# Design review: a minibinder for the potassium binding protein Kbp

Target, Kbp from Enterobacterales (possibly a single domain of it): MSILDKVKDIGSDLLKTVENSDEAKSTTANKDERTYTVQSGDTLSSIAKHFYSDAALYMKIFDANKSTLTSPDKIMPGQVLHIPE

Starting design, a 93-residue minibinder: SLTFAELIDLIEDANLPAEAKTKIIRAAETIFFKEPAKFNKFLAENGDALKAILTGGGNNFDELKKIAKKMLKEFGYSDDDIDEVIDAIDAAS

Co-folded model of the target and the binder:
């Protein structure tokens, strides 16, 4: 049973070497990758309220971090979360 | 009725210890994620009580403990997990 390597699609998928000689280069852009480091006492809802003004959008954050979160309540201080736009 | 987002706002603004707020909010997040329709029904049935309890400035902790226990039992939490939340609420009293 392989619960692990599944999660490790380490962007390898996205990491296509770009040998664009001219104009393609969109894949190396991490410009929209916003992150947040969990602080003591945080909940995904409080983080969503901060970034989206809507605590119910905590699911959006959870979905963006399913590779490291098995449940919305499993965040820990110091953990880095991706915050989608 | 009461929405999830409104519930979170009420809990965050309530006169409760931070640990109690965090534990209740994280339980609500997990419940809503796993069974959203059932939780919305719970909020519809209990929303007026929740608003009254969470906006009350007095000693509403007995009522809060009752409704938190009701929520956690309905969604399958163990007695030990329920006691942990109740104990955090009691730290405010």
């Amino acid at each position: 049973m392989s619960i692990l390597d599944k999660v490790k699609d380490i962007g390898s998928d996205l990491l296509k070497t770009v040998e664009n000689s001219d104009e393609a280069k969109s894949t190396t852009a991490n410009k929209d990758e916003r992150t947040y480091t969990v602080q003591s006492g945080d909940t995904l809802s409080s983080i969503a309220k901060h970034f989206y003004s809507d605590a119910a959008l905590y699911m959006k954050i959870f979905d963006a971090n399913k590779s490291t979160l098995t449940s919305p309540d499993k965040i820990m201080p110091g953990q880095v979360l991706h915050i989608p736009e | 009725s009461l929405t999830f987002a409104e519930l979170i706002d009420l809990i965050e603004d309530a006169n409760l210890p931070a640990e109690a707020k965090t534990k209740i909010i994280r339980a609500a997040e997990t419940i809503f994620f796993k069974e959203p329709a059932k939780f919305n029904k719970f909020l519809a049935e209990n929303g007026d009580a929740l608003k009254a309890i969470l906006t009350g400035g007095g000693n509403n902790f007995d009522e809060l403990k009752k409704i938190a226990k009701k929520m956690l039992k309905e969604f399958g939490y163990s007695d030990d997990d329920i006691d942990e939340v109740i104990d955090a609420i009691d730290a405010a009293s």

The site on Kbp comprised helical residues (Leu44 to Ser46, Lys49, Ala55, Ala56, Tyr58, Met59 and Phe62) and loop residues (Gly41 to Thr43, Asp54, Ser71 to Asp73, and Ile75). The binder met it with helix 1, from Phe4 to Glu12, and helix 2, from Thr22 to Phe33.

Nothing was measured experimentally; all structures and binding effects are computational predictions. Each variant was compared with its parent, the best design up to that point. Edited residues always belong to the binder.

## 1. Positions 26 and 29

This variant had leucine in place of both Arg26 and Glu29. Arg26 had hydrogen-bonded to the target's backbone at Asp42 and Ile75 and rested against its Asp73. Glu29 had hydrogen-bonded to the target's backbone at Leu44 and Ser45 and to the Ser45 side chain, while its own backbone bonded to target Tyr58.

Predicted binding was greatly diminished, and the starting design remained the parent. No reliable pose emerged. Leucine side chains cannot form hydrogen bonds, so the edits probably left several polar target groups without partners.

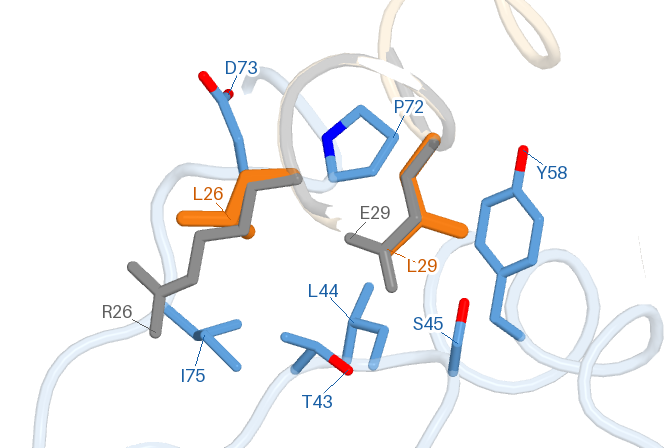
Leucines 26 and 29 overlaid on the parent near target Ser45, Tyr58 and Asp73, with old side chains gray, new ones orange and target residues blue. Each close-up shows one of several predicted models, with close polar atoms joined by dashes; some don't hold up in repeat predictions, and the text doesn't count them.

## 2. Positions 26 and 32

The edits were glutamine in place of Arg26, which had bridged two target loops, and isoleucine in place of Phe32, which had lain against target Tyr58 and Met59.

The pair appeared to impair predicted binding and was dropped. Gln26 reached only target Thr43, Ile32 kept only Tyr58, and the binder's Phe33 lost its backbone hydrogen bond to that tyrosine. Both replacements were probably too short to span the original contacts.

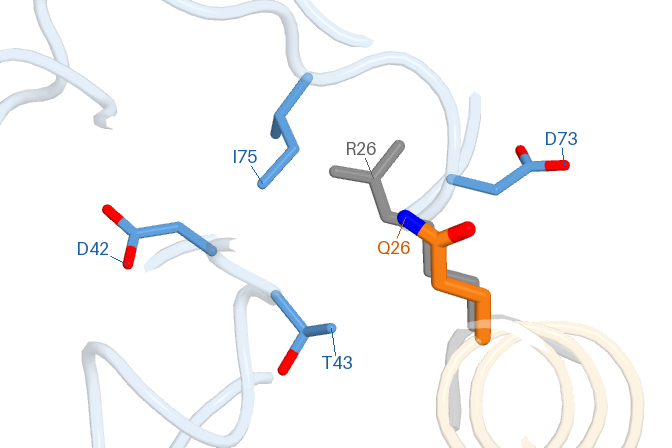
Glutamine in place of Arg26, with target Asp42, Thr43, Asp73 and Ile75.

## 3. Positions 4 and 30

Tyrosine went in place of Phe4, which had packed against target Ala56 and Tyr58. Arginine went in place of Thr30, which had only grazed target Ser71, Pro72 and Asp73.

When these edits entered the parent, predicted binding improved, and the variant became the new parent. Tyr4 kept the ring's contacts, added target Ala55 and hydrogen-bonded to target Ser45. Arg30 lay against target Asp73. The added hydroxyl, the positive charge beside an acid, or both may have helped.

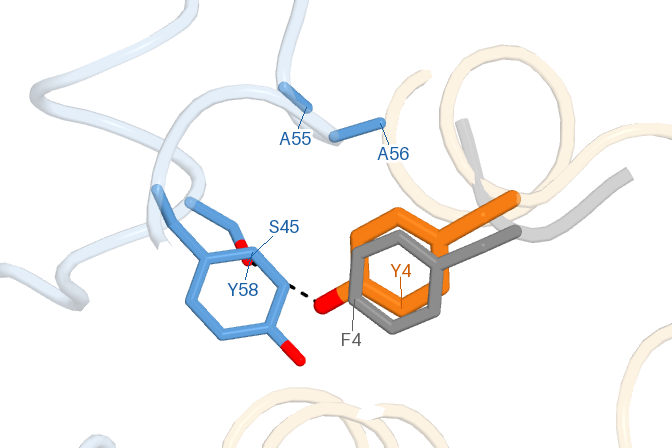
Tyrosine in place of Phe4, with target Ser45, Ala55, Ala56 and Tyr58.

## 4. Positions 5 and 29

This variant had serine in place of Ala5, at the fringe of target Asp54 to Ala56, and proline in place of Glu29, the partner of target Leu44 and Ser45.

Modelled binding was sharply reduced, so the parent stayed. The complex had no dependable pose. Proline was the likelier cause, since it removes the carboxylate and tends to disrupt a helix.

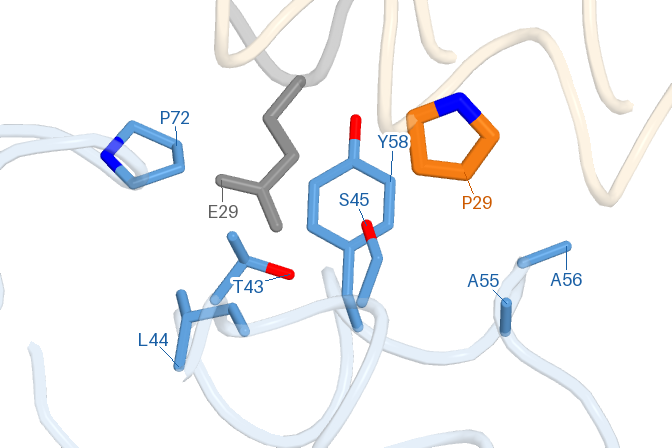
Proline in place of Glu29, with target Leu44, Ser45 and Tyr58.

## 5. Positions 29 and 32

The edits were tryptophan in place of Glu29 and isoleucine in place of Phe32. Both old residues had touched target Tyr58.

They appeared to impair predicted binding severely and were discarded. The binder could not be placed with confidence. Ile32 had still allowed a pose in variant 2, which pointed to the bulky tryptophan as a poor substitute for a carboxylate.

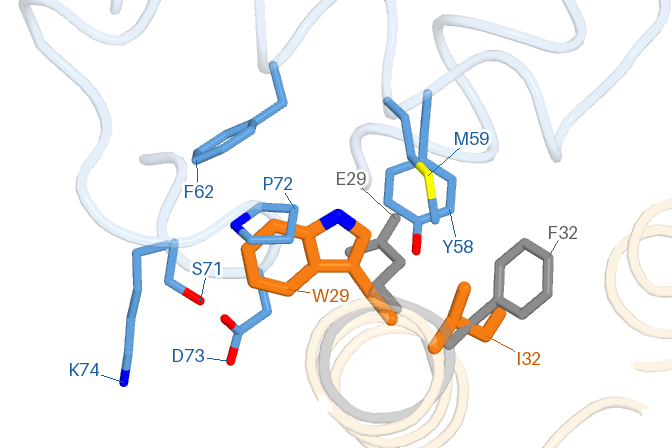
Tryptophan 29 and isoleucine 32 overlaid on the parent, with target Tyr58, Met59, Phe62 and Pro72.

## 6. Positions 29 and 30

Tyrosine went in place of Glu29, which had bonded to target Leu44 and Ser45, and glutamate in place of Arg30, the neighbor of target Asp73.

With these in the parent, computed binding declined steeply, and neither was kept. No clear pose was found. Moving the acid one position along evidently did not replace Glu29, and it may have repelled target Asp73.

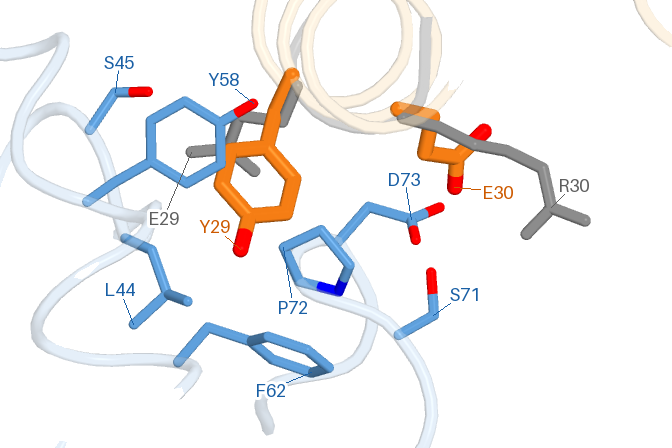
Tyrosine 29 and glutamate 30 overlaid on the parent, with target Ser45, Tyr58 and Asp73.

## 7. Positions 29 and 33

This variant had aspartate in place of Glu29, which had bonded to target Leu44, Ser45 and Tyr58. It also had leucine in place of Phe33, which had packed against target Phe62 and Pro72 and bonded through its backbone to Tyr58.

Predicted binding was roughly preserved, and the parent was retained. Asp29 kept the hydrogen bonds to target Ser45 and Tyr58, lost the one to Leu44 and touched Pro72. Leu33 kept the backbone bond and nestled among target Tyr58, Met59, Phe62 and Pro72. Elsewhere, the binder's Thr22 and Arg26 gained packing on target Gly41 and Thr43 respectively, while its Tyr4 lost the Ser45 bond and the Ala55 contact.

A shorter acid and a nonaromatic hydrophobe thus seemed able to do much the same jobs. Target Leu44 and Ser45 begin a helix, where exposed backbone NH groups typically suit a carboxylate.

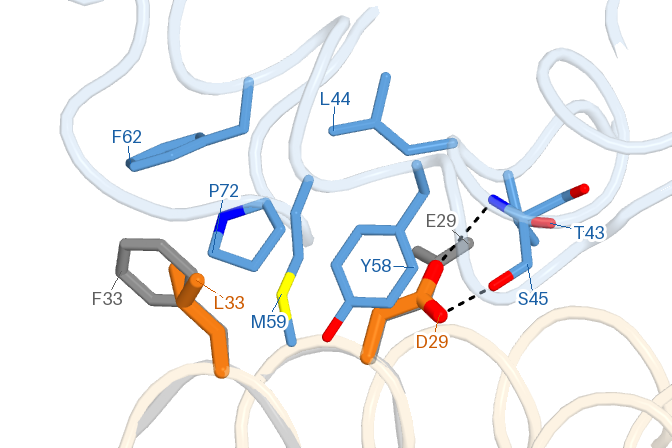
Aspartate 29 and leucine 33 with the parent overlaid, beside target Ser45, Tyr58, Phe62 and Pro72.

## 8. Positions 12, 29 and 30

The edits were aspartate in place of Glu12, tyrosine in place of Glu29 and lysine in place of Arg30. The old residues had contacted target Lys49, Ser45 and Asp73, respectively.

The set appeared to weaken predicted binding greatly and was rejected. Its pose was uncertain. Positions 12 and 30 kept their charges, so suspicion fell mainly on the lost acid at 29.

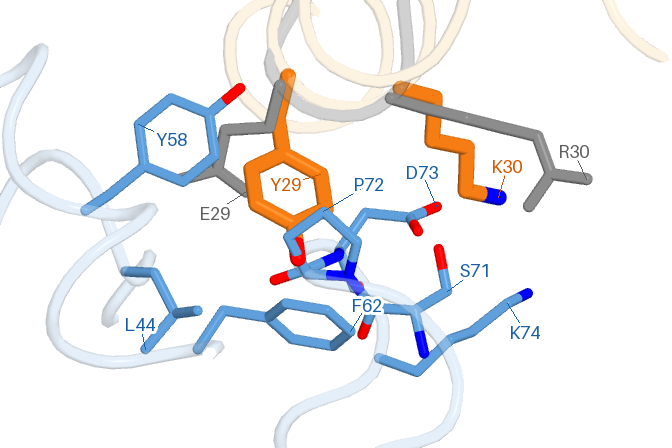
Tyrosine 29 and lysine 30 overlaid on the parent, with target Leu44, Tyr58 and Asp73.

## 9. Positions 80, 92 and 93

Alanine went in place of Asp80 in helix 5, with proline in place of Ala92 and asparagine in place of Ser93 in the tail. None of the old residues had touched the target consistently.

On their introduction, predicted binding improved, and all three were carried forward. The new residues also made no lasting target contact, so the interface did not explain the gain.

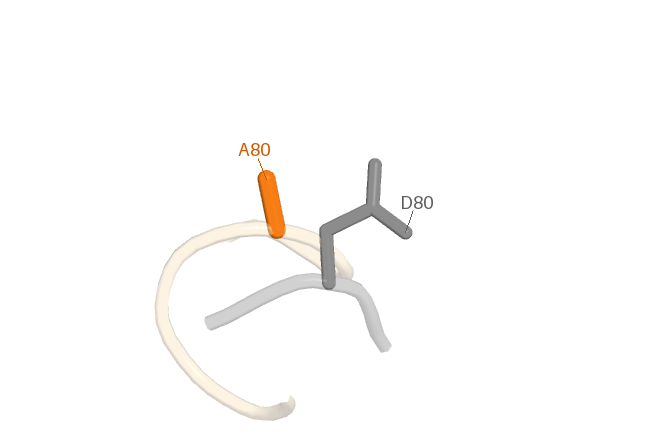
Alanine in place of Asp80, with no target residue near enough to draw.

## 10. Positions 3 and 22

This variant had serine in place of Thr3, a loop residue without steady target contact, and valine in place of Thr22, which had hydrogen-bonded to the backbone of target Gly41.

Predicted binding was enhanced, and the variant took over as parent. Ser3 stayed clear of the target, while Val22 packed against Gly41. Valine has nearly threonine's shape, so a snug nonpolar contact may have served better than the hydrogen bond, although an effect of Ser3 could not be excluded.

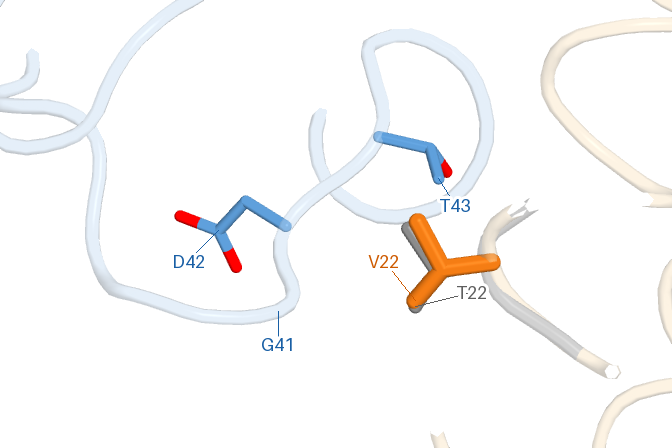
Valine in place of Thr22, with target Gly41, Asp42 and Thr43.

## 11. Positions 26 and 29

The edits were isoleucine in place of Arg26 and tryptophan in place of Glu29. Between them, the old residues had bonded to the target's backbone at Asp42, Leu44, Ser45 and Ile75.

These appeared to harm predicted binding badly, leaving the parent unchanged. No trustworthy pose resulted. As in variant 1, hydrophobic side chains probably could not satisfy that polar backbone.

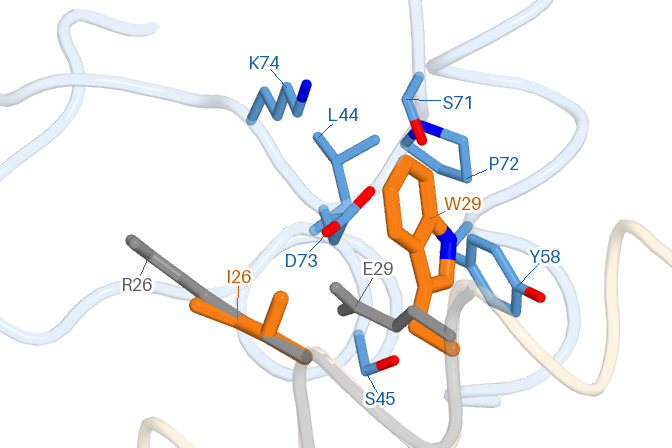
Isoleucine 26 and tryptophan 29 overlaid on the parent, with target Leu44, Ser45 and Asp73.

## 12. Positions 5, 9 and 29

Isoleucine went in place of the peripheral Ala5, serine in place of Asp9 and proline in place of Glu29. Asp9 had formed a salt bridge with target Lys49, and Glu29 had bonded to target Ser45.

Once these were added, modelled binding fell far below the parent's, and they were set aside. The pose was unresolved. Pro29, shared with variant 4, may have been enough, so the cost of losing the salt bridge remained unknown.

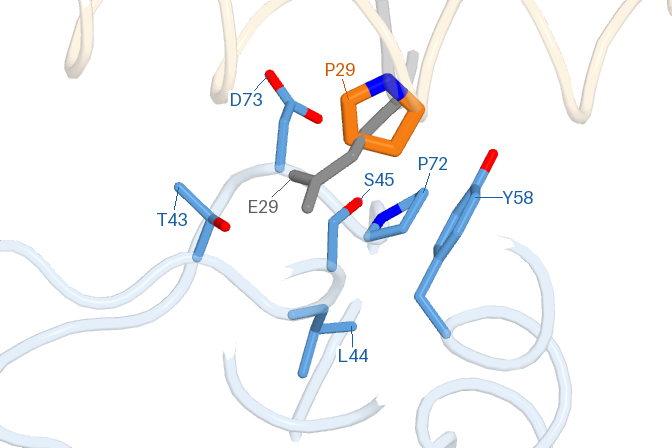
Proline 29 overlaid on the parent, with target Leu44, Ser45 and Tyr58.

## 13. Positions 8 and 22

This variant had leucine in place of Ile8, which had sat against target Ser45 and Ala55, and leucine in place of Val22, which had sat against target Gly41.

Predicted binding was greatly diminished, and the parent stood. Leu8 kept both contacts, whereas Leu22 only brushed target Gly41 to Thr43. Position 22 may need a compact, beta-branched side chain such as threonine or valine, but the modest contact changes did not fully explain so large a drop.

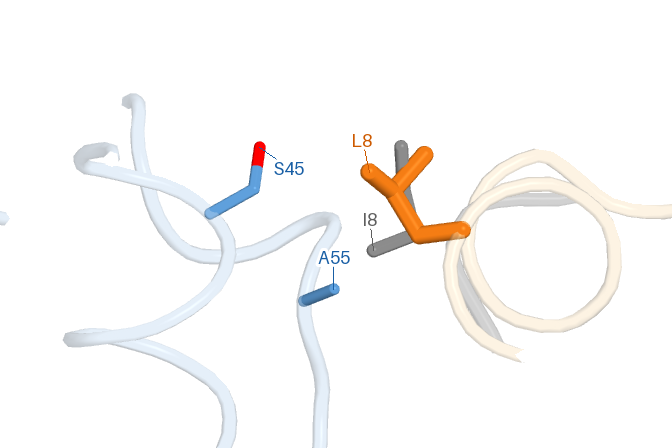
Leucine in place of Ile8, with target Ser45 and Ala55.

## 14. Positions 8, 9 and 25

The edits were glutamate in place of both Ile8 and Asp9, and alanine in place of Ile25. Ile8 had touched target Ser45 and Ala55, Asp9 had paired with target Lys49, and Ile25 had covered target Thr43.

Together they appeared to impair predicted binding heavily and were not adopted. No convincing pose was obtained. Position 9 stayed acidic, so the likelier causes were a charge in the packed position 8 and lost bulk at 25.

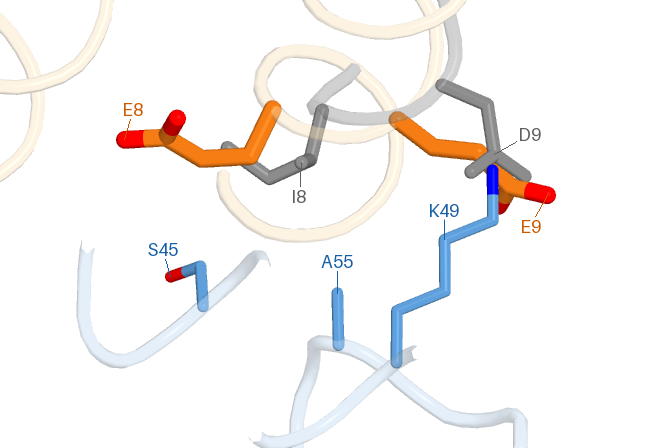
Glutamates in place of Ile8 and Asp9, with target Ser45, Lys49 and Ala55.

## 15. Positions 12 and 29

Glutamine went in place of Glu12, a salt-bridge partner of target Lys49, and leucine in place of Glu29, which had bonded to target Leu44 and Ser45.

When both entered the parent, predicted binding declined sharply, and they were dropped. The binder found no settled pose. Leucine again removed the carboxylate at 29, probably masking any effect of neutralizing position 12.

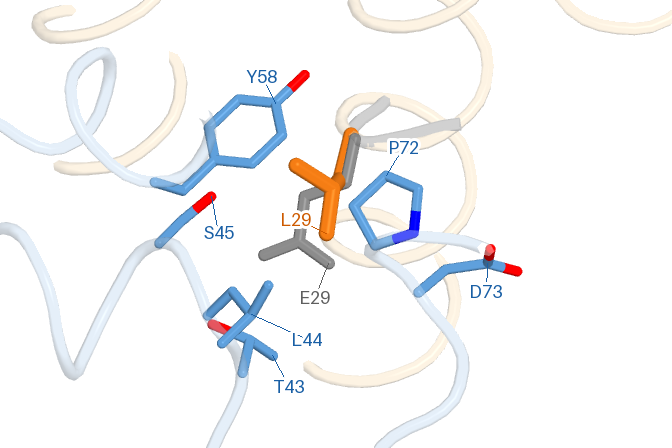
Leucine 29 overlaid on the parent, with target Leu44, Ser45 and Tyr58.

## 16. Positions 22 and 29

This variant had leucine in place of Val22, next to target Gly41, and arginine in place of Glu29, next to target Ser45.

Computed binding was much reduced, and the parent stayed. No reliable pose emerged. Arginine donates hydrogen bonds where an acceptor seemed necessary, though Leu22 was also suspect after variant 13.

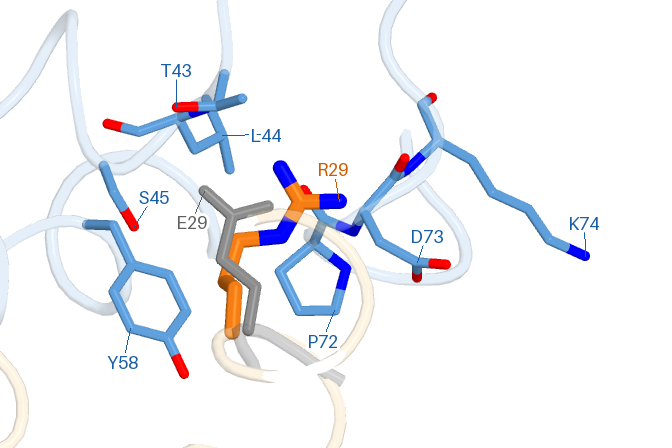
Arginine 29 overlaid on the parent, with target Thr43, Leu44 and Ser45.

## 17. Positions 29 and 30

The edits were proline in place of Glu29, which had bonded to target Leu44 and Ser45, and tyrosine in place of Arg30, which had lain against target Asp73.

They appeared to damage predicted binding severely and were discarded. The pose was again uncertain. That matched the earlier Pro29 variants, so little could be inferred about Tyr30.

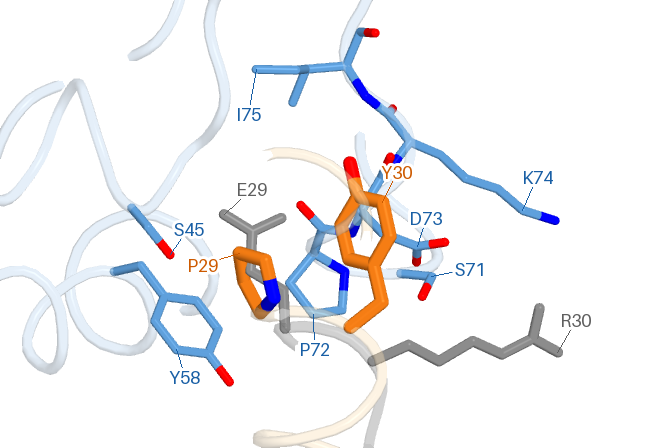
Proline 29 and tyrosine 30 overlaid on the parent, with target Ser45, Tyr58 and Asp73.

## 18. Positions 26 and 29

Tyrosine went in place of Arg26, the partner of target Asp42 and Ile75, and lysine in place of Glu29, the partner of target Leu44 and Ser45.

With these introduced, predicted binding dropped steeply, and neither was kept. No dependable pose was found. Lysine probably put the wrong charge at the start of the target helix, and tyrosine was unlikely to reproduce arginine's several hydrogen bonds.

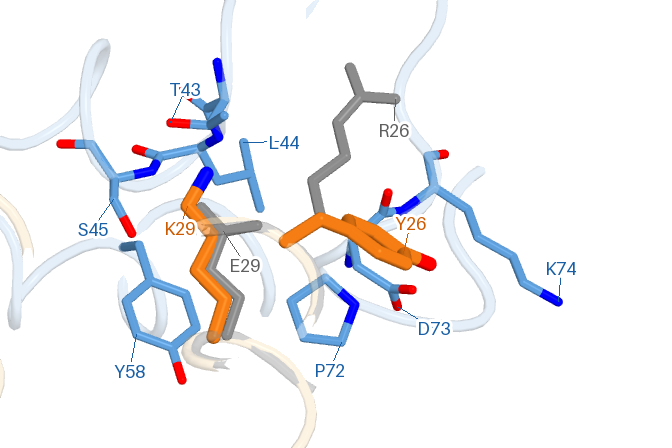
Tyrosine 26 and lysine 29 overlaid on the parent, with target Leu44, Ser45 and Asp73.

## 19. Positions 26 and 29

This variant had histidine in place of Arg26 and arginine in place of Glu29. The old pair had bonded to the target's backbone at Asp42, Leu44, Ser45 and Ile75.

Predicted binding was greatly diminished, and the parent was retained. The binder could not be positioned confidently. Histidine probably lacked arginine's reach, and position 29 again had its charge reversed.

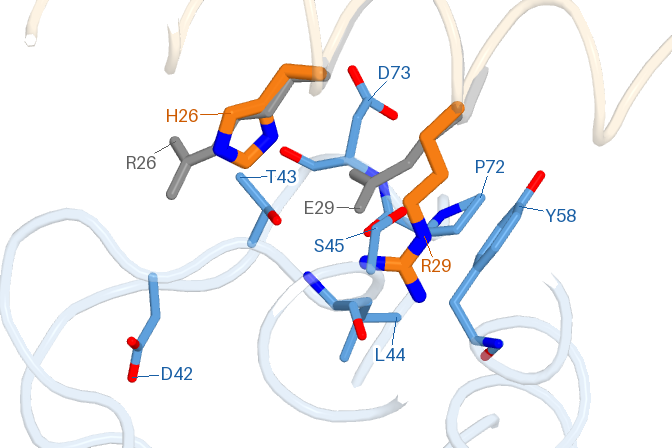
Histidine 26 and arginine 29 overlaid on the parent, with target Asp42, Leu44, Ser45 and Asp73.

## The final design

The best design overall was variant 10: SLSYAELIDLIEDANLPAEAKVKIIRAAERIFFKEPAKFNKFLAENGDALKAILTGGGNNFDELKKIAKKMLKEFGYSDADIDEVIDAIDAPN

It carried Ser3, Tyr4, Val22, Arg30, Ala80, Pro92 and Asn93. Its predicted binding was far better than that of the starting design, and its interface was modelled with confidence.

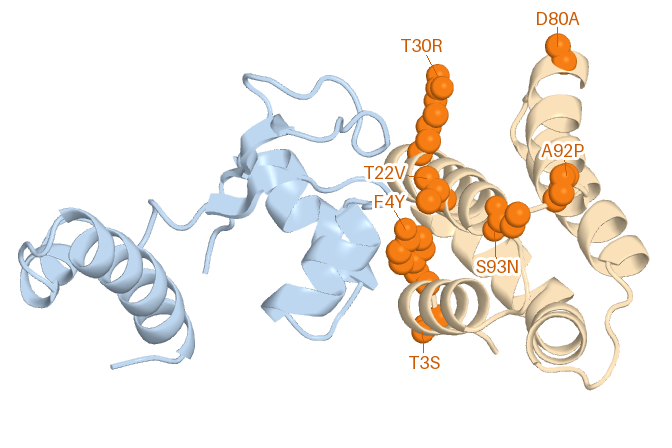
The final complex, with the target pale blue, the binder pale orange and side chains that differ from the start as orange spheres.

## What Kbp wants from a binder

Above all, the predictions favored an acid at binder position 29, facing target Leu44 and Ser45. Glutamate served, and aspartate was tolerated alongside Leu33. Every variant with leucine, an aromatic, a basic residue or proline there lacked a reliable pose, although each also carried other edits.

Around that acid, they favored Arg26 reaching the target's backbone at Asp42 and Ile75, and Arg30 beside target Asp73. The target's Tyr58, Met59, Phe62 and Pro72 suited Phe32 and either phenylalanine or leucine at 33. Compact Val22 fitted against target Gly41, with Ile25 over target Thr43. On helix 1, the favored design had Tyr4 bonding to target Ser45, Ile8 against target Ala55, and Asp9 and Glu12 paired with target Lys49, though the need for those salt bridges was never isolated.

The predictions argued most strongly against losing the carboxylate at 29. With less certainty, because the edits came in groups, they also disfavored replacing Arg26, shrinking Phe32 or Ile25, leucine at 22 and a charge at 8.